Nanobody design against a DUF507 domain-containing protein

The target is a DUF507 domain-containing protein from Candidatus Paceibacterota, possibly a single domain of it. The site is almost entirely helical and combines hydrophobic side chains and glycines with charged and polar residues.

Target sequence: MNTNSDYQQVLDTFKEHLLASGVPEQETGFILGRILRKIVEEVAEHIKNTVGEDVINTQQAEIARLFQEKAGQTIDSYRMQVVEKLLAEYEAA

Starting nanobody sequence: EVQLVESGGGLVQAGGSLRLSCVASGITIGLNPLAWYRQPPGNERDWVATIFPKATLYADSVKGRFTVSRDNAKNTLYLQMNSLEPEDTATYYCWDVTNDIWGQGTLVTVSS

Folding the sequences together gives this model.
Amino acid sequence: MNTNSDYQQVLDTFKEHLLASGVPEQETGFILGRILRKIVEEVAEHIKNTVGEDVINTQQAEIARLFQEKAGQTIDSYRMQVVEKLLAEYEAA
Amino acid sequence: EVQLVESGGGLVQAGGSLRLSCVASGITIGLNPLAWYRQPPGNERDWVATIFPKATLYADSVKGRFTVSRDNAKNTLYLQMNSLEPEDTATYYCWDVTNDIWGQGTLVTVSS
Repeated sequence: MNTNSDYQQVLDTFKEHLLASGVPEQETGFILGRILRKIVEEVAEHIKNTVGEDVINTQQAEIARLFQEKAGQTIDSYRMQVVEKLLAEYEAA
Repeated sequence: EVQLVESGGGLVQAGGSLRLSCVASGITIGLNPLAWYRQPPGNERDWVATIFPKATLYADSVKGRFTVSRDNAKNTLYLQMNSLEPEDTATYYCWDVTNDIWGQGTLVTVSS
């Protein structure tokens, strides 16, 4: 099993699908930007809900450790799930 | 508040290279999606590249020639442009999608 994050490939494939469907490059960039913003917001909210409100005062390495301990997965693994979910939601709309 | 300031533009001959900088304040580079766009003279802005944690996406016209990178210590995003062509002539902008903030732009002119 490939342990590298696949969200680079997933995002590249999504971009290629938009271009192939006739979406101009300018609009493709805006669509990607908006989806990526939602991904960042959803991941940040879940981290805060999982490790607590003190996330602002907690070092990044400790946040990653606490998230893995409490959620049973890495932040990167969760981010990949959010990427796939939000891309699927965009395509279904 | 978020501020983005581009620099590093200038005149360069075709086939040359140039590195642009986007200095950010009010955000941590690598947490928000940031994009490079360019506006050729008399035209609309075209997408160049977008950076996200552990992913960078490029317009097909620049893929393989342009590279986005960052320097955490300086909170600065870079655009390394290689194999420049006259068609790359444009004002280059940094864009923070989350806050809808654009920089002032930096002019790149590629002469033949």

All structures and outcomes are computed rather than measured, so every effect on binding is a prediction. Numbering runs sequentially along each chain and follows no antibody scheme.

In the starting nanobody, CDR2 residue F52 lies against target Y7, L36, I39, V40 and R79, while L57 meets target L11, D12 and L32. Framework residues Y37 and W47 cover target F30 and G29, respectively, and D60 forms a salt bridge with target K15. CDR1 reaches target L36 and V40, and CDR3 reaches target F30, G33 and R37. Each trial changes the current lead, the best nanobody up to that point.

Trial 1. L57W+Y58L, both in CDR2, is predicted to weaken binding. W57 keeps target L11, reaches L36 and hydrogen-bonds to D12, but both it and binder W47 lose target L32. The bulky indole may disturb the surrounding packing, although its effect cannot be separated from that of Y58L.

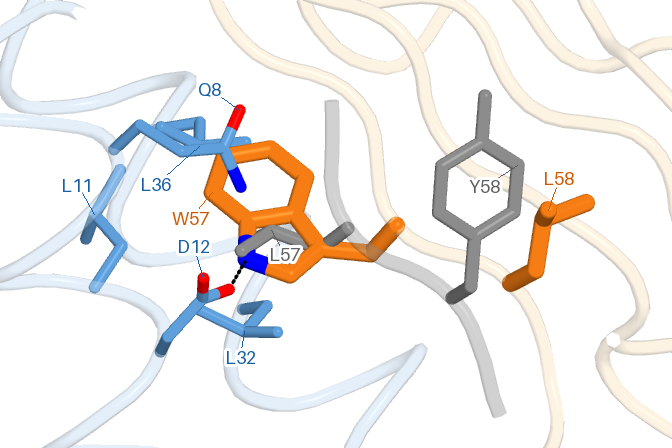
L57W+Y58L near target Q8, L11, D12, L32 and L36, with old side chains in gray, new ones in orange and target residues in blue. Dashes in these pictures mark polar contacts in a single prediction; the discussion ignores those that don't recur across predictions.

Trial 2. With Y58A alone, predicted affinity falls sharply. Y58 hydrogen-bonds to target K15 through its backbone, which alanine could also do, yet the variant cannot be placed reliably on the target. The ring may help hold CDR2 in shape.

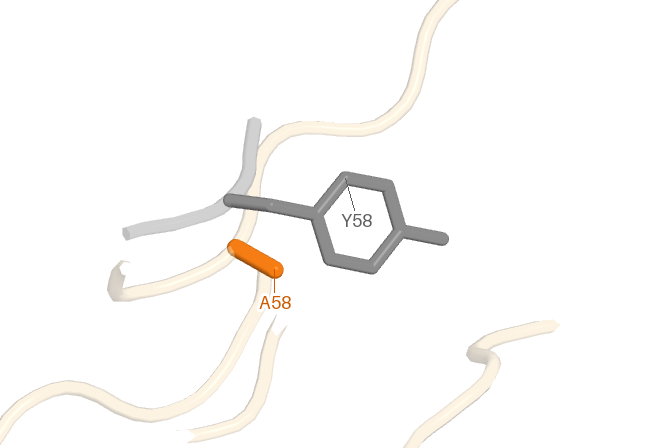
Y58A, with no target residue near enough to be drawn.

Trial 3. L31K, in CDR1, is predicted to bind far worse. L31 only grazes target V40, and the variant has no dependable binding pose. So small a contact hardly explains the result; an added positive charge may be unwelcome at a site containing target R37 and R79.

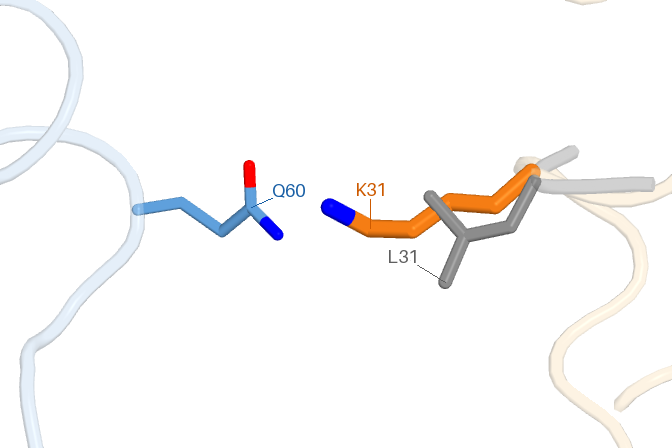
L31K laid onto the earlier design's pose, with target Q60.

Trial 4. P33S+T98D is predicted to destabilize the complex greatly. In CDR1, P33 rests against target L36 and V40, which serine only brushes. In CDR3, D98 likewise gives up the packing of T98 against target R37. Either loss could contribute, and the starting design remains the current lead.

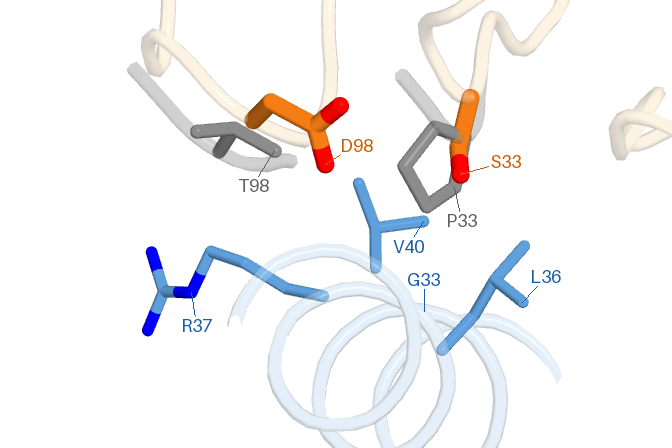
P33S+T98D with target G33, L36, R37 and V40.

Trial 5. L31D+T98V is predicted to strengthen binding, and both changes are carried forward. D31 makes no lasting target contact, while position 98 shifts from target R37 to V40, a suitably nonpolar partner for valine. Binder F52 also gains target L11 and loses I39. The valine pairing is a plausible source of the gain, but neither change is tested alone.

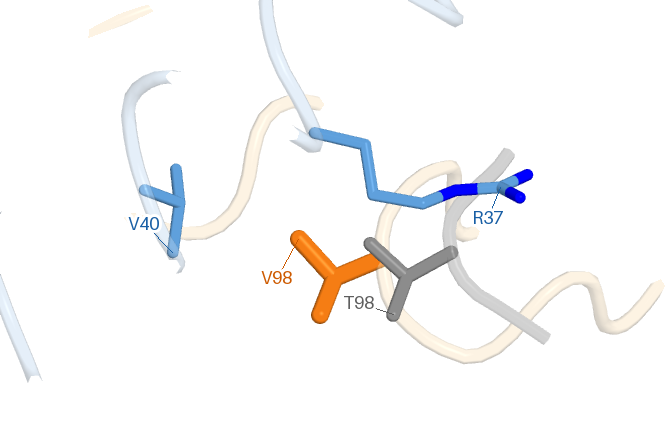
T98V with target R37 and V40.

Trial 6. T50S, in CDR2, is predicted to weaken binding severely. Threonine makes only glancing contact with target L36, and serine has no steady contact at all. The contacts do not account for so large an effect, though the missing methyl group may support local packing.

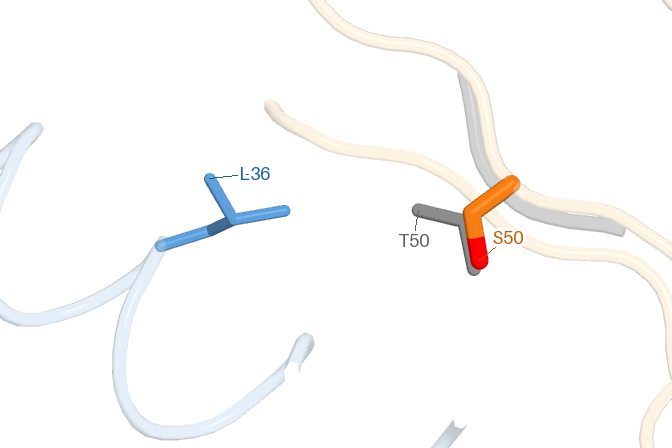
T50S beside target L36.

Trial 7. Predicted affinity falls steeply with L57P+V97F. In the current lead, L57 meets target L11, D12 and L32, and CDR3 residue V97 sits against target G33; the variant yields no reliable pose. Proline could distort the CDR2 backbone, phenylalanine could crowd the target helix, or both.

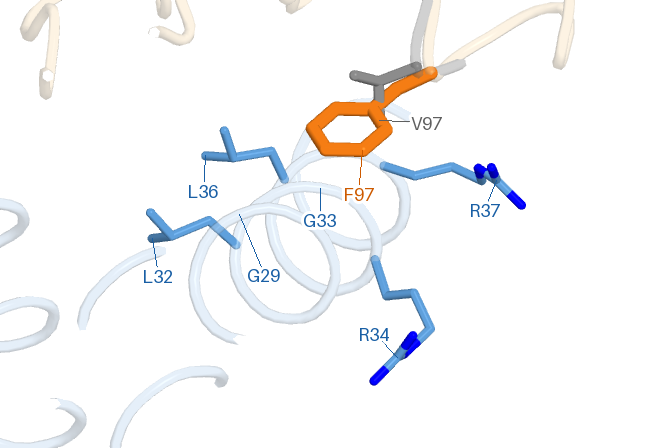
V97F laid onto the earlier design's pose, with target G29, L32, G33, R34, L36 and R37.

Trial 8. The CDR2 pair K54Y+L57Y is predicted to bind much worse. It removes the lysine that touches target Y7 and forms a salt bridge with D76, and puts a large ring where leucine fits against target L11 and L32. The resulting pose is too uncertain to show which matters more.

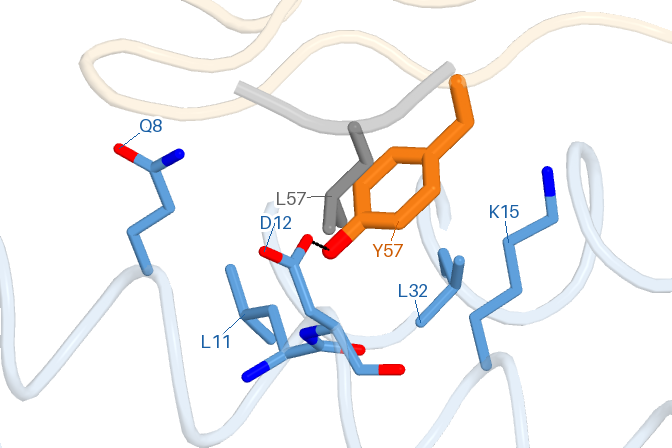
L57Y with target Q8, L11, D12, K15 and L32.

Trial 9. K54I+Y58R is predicted to destabilize the complex substantially. I54 still touches target Y7 but cannot pair with D76, and binder F52 loses target Y7. R58 retains the backbone hydrogen bond to target K15, but brings a like charge toward it. Given trial 2, removing the tyrosine is itself a likely cost.

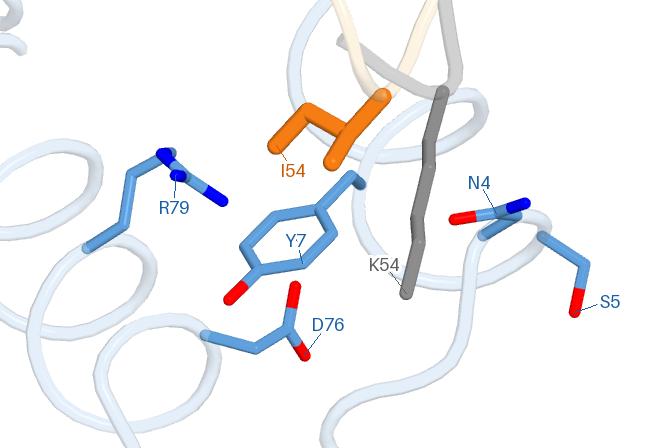
K54I with target N4, S5, Y7, D76 and R79.

Trial 10. For F52Y+A59Y, both in CDR2, predicted affinity falls by a wide margin. In the current lead, F52 contacts target Y7, L11, L36 and R79, and A59 contacts target E25. Both replacements add bulk, but without a trustworthy pose for the variant, the cause stays unresolved.

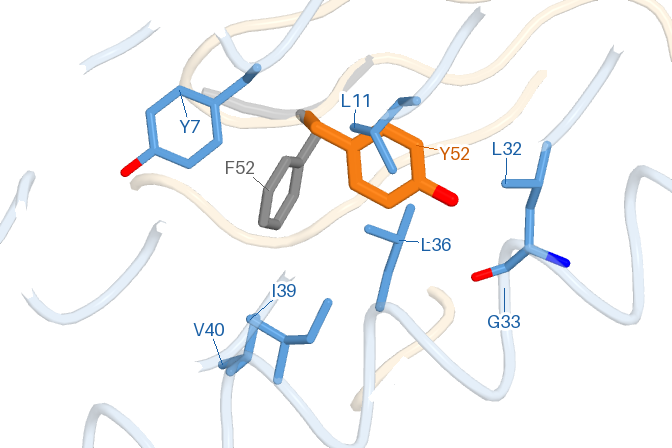
F52Y laid onto the earlier design's pose, with target Y7, L11, L32, G33, L36, I39 and V40.

Trial 11. F52R+L57F is predicted to bind far worse. The nanobody adopts a different pose, with R52 forming salt bridges to target E84 and E91 and F57 lying against target V10 and T13. A charge at position 52 probably suits the hydrophobic surface at target L11 and L36 poorly, although L57F may contribute too.

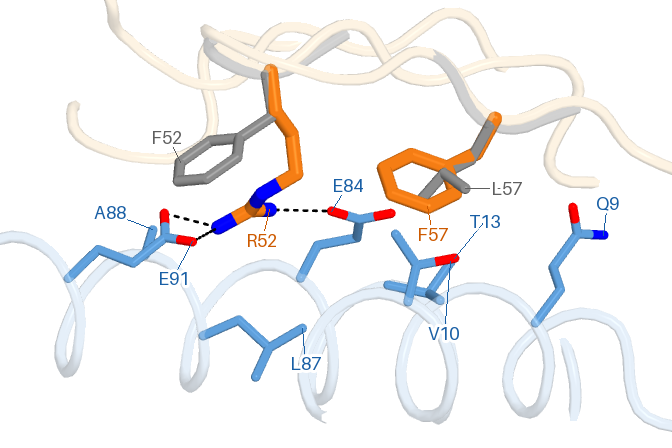
F52R+L57F, with the old binder laid onto the new pose, near target V10, T13, E84 and E91.

Trial 12. F52L on its own is predicted to weaken binding. Leucine keeps target L11 and L36 but no longer reaches Y7 or R79, and binder W47 loses target L32. Hydrophobicity alone therefore seems insufficient here: the broader aromatic ring spans more of the site.

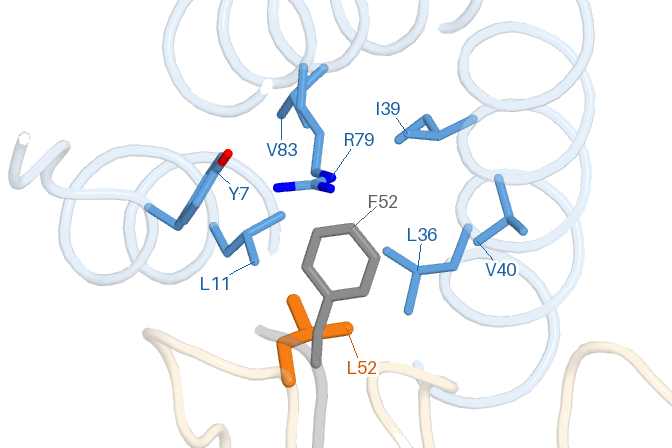
F52L with target Y7, L11, L36, I39, V40, R79 and V83.

Trial 13. With V97A, predicted affinity falls. Alanine still touches target G33, and the binder even gains a salt bridge from D31 to target R79 and a contact from F52 to target I39. The contacts alone do not explain the decline. Glycine leaves a hollow on a helix surface, which alanine may fill less well than valine.

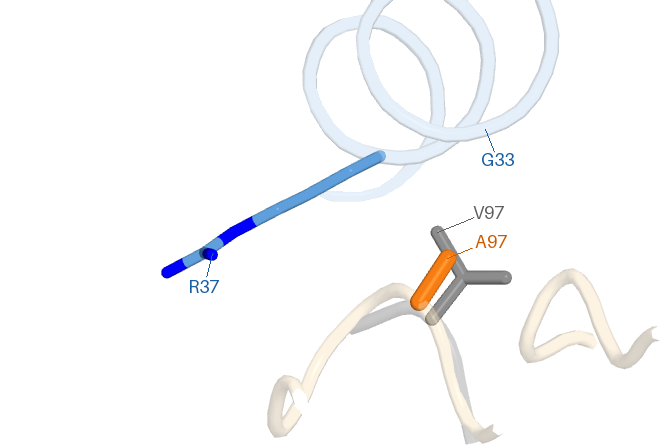
V97A with target G33 and R37.

Trial 14. L57I is predicted to stabilize the complex and joins the current lead. Isoleucine keeps target L11 and L32 while exchanging D12 for K15, and binder T50 takes over from W47 in contacting target L32. Since the two side chains are isomers, the benefit probably comes from shape, with branching closer to the backbone fitting this surface better.

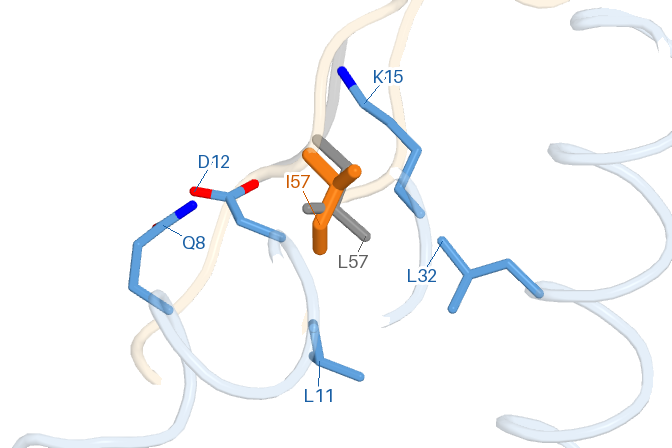
L57I with target Q8, L11, D12, K15 and L32.

Trial 15. Predicted affinity rises with P53E+V97I, and both changes are kept. In CDR2, P53 simply rests on target R79, whereas E53 adds a salt bridge to it and touches target Y7. I97 keeps target G33 and extends to R37. These gains appear to outweigh binder K54 losing target Y7 and D76, though the share of each change is unknown.

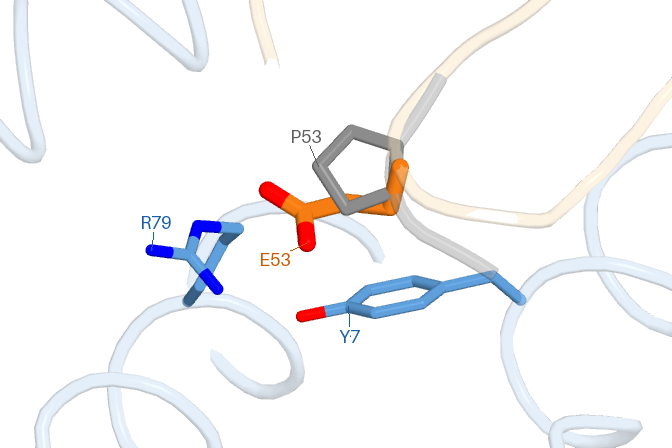
P53E with target Y7 and R79.

Trial 16. A59F leaves predicted affinity about the same and is not adopted. The ring keeps target E25 and adds Q26, to which binder W47 gains a backbone hydrogen bond. However, W47 loses target E25, T50 loses target L32 and I57 loses target K15, so gains and losses may cancel.

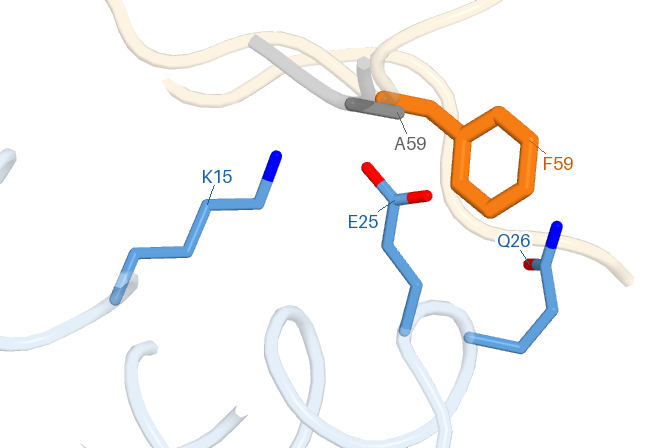
A59F with target K15, E25 and Q26.

Trial 17. P33A+I57F is predicted to bind worse. A33 retains target L36 but loses V40, and F57 gains target Q8 and D12 while releasing K15. Target K15 also loses its hydrogen bond to binder Y58 and its salt bridge with D60. The ring may displace this stretch of the nanobody, but the smaller residue at 33 could also matter.

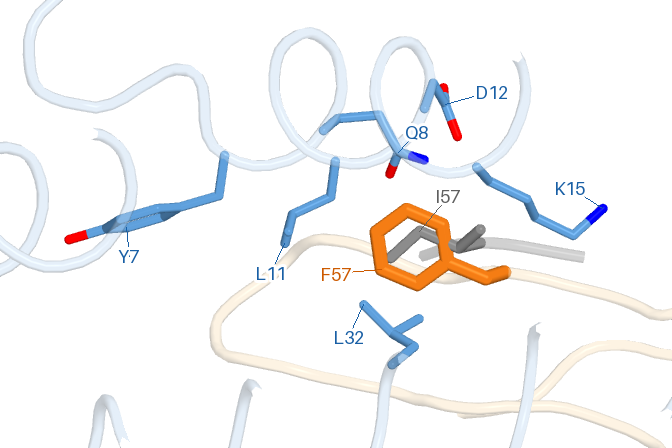
I57F with target Y7, Q8, L11, D12, K15 and L32.

Trial 18. F52Y+E53D is predicted to bind about as well as the current lead, which stays in place. Y52 keeps target Y7, L11 and L36 but loses V83, and the shorter D53 keeps target Y7 but loses R79. This suggests that the salt bridge is dispensable here, and that tyrosine at 52 need not explain trial 10 by itself.

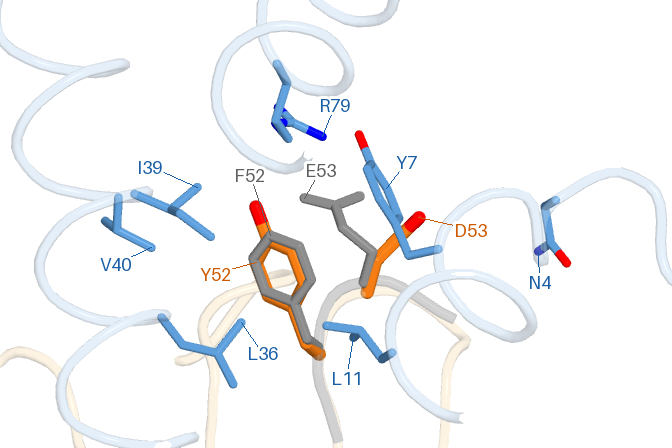
F52Y+E53D with target N4, Y7, L11, L36, I39, V40 and R79.

The best design overall comes from trial 15 and carries L31D+P53E+L57I+V97I+T98V. It is predicted to bind far better than the starting nanobody, and its interface is modeled with confidence.

Final sequence: EVQLVESGGGLVQAGGSLRLSCVASGITIGDNPLAWYRQPPGNERDWVATIFEKATIYADSVKGRFTVSRDNAKNTLYLQMNSLEPEDTATYYCWDIVNDIWGQGTLVTVSS

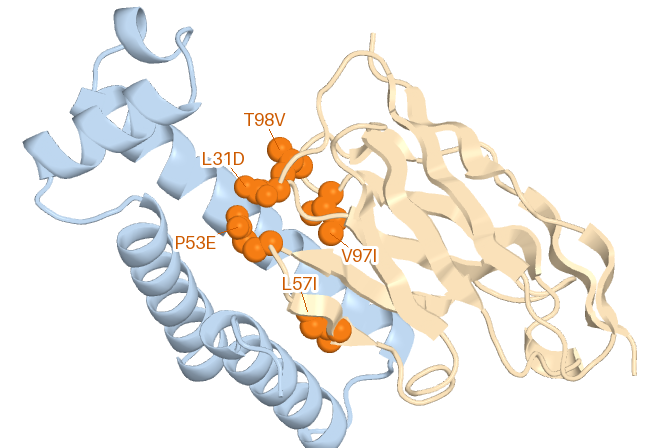
The whole final complex, with the target in pale blue, the binder in pale orange and side chains that differ from the start as orange spheres.

Against this target, the predictions favor close nonpolar packing along the helices. In CDR2, that means an aromatic ring at 52 against target Y7, L11 and L36, isoleucine at 57 against target L11, K15 and L32, and retention of T50 and Y58. The favored design also places P33 on target L36 and V40, I97 over target G33 and R37, and V98 on target V40, although support for these comes mostly from paired changes.

Around this core, the modeled interface keeps binder Y37 and W95 on target F30, W47 on target G29 and D60 paired with target K15, all from binder positions left untested. Acidic residues at 31 and 53 accompany predicted gains without being shown to cause them. The predictions argue against smaller side chains at 50, 52, 58 and 97, and against lysine at 31. Arginine at 52, replacement of K54, phenylalanine at 97, and proline or aromatic rings at 57 also warrant caution, since each appears only in pairs predicted to weaken binding.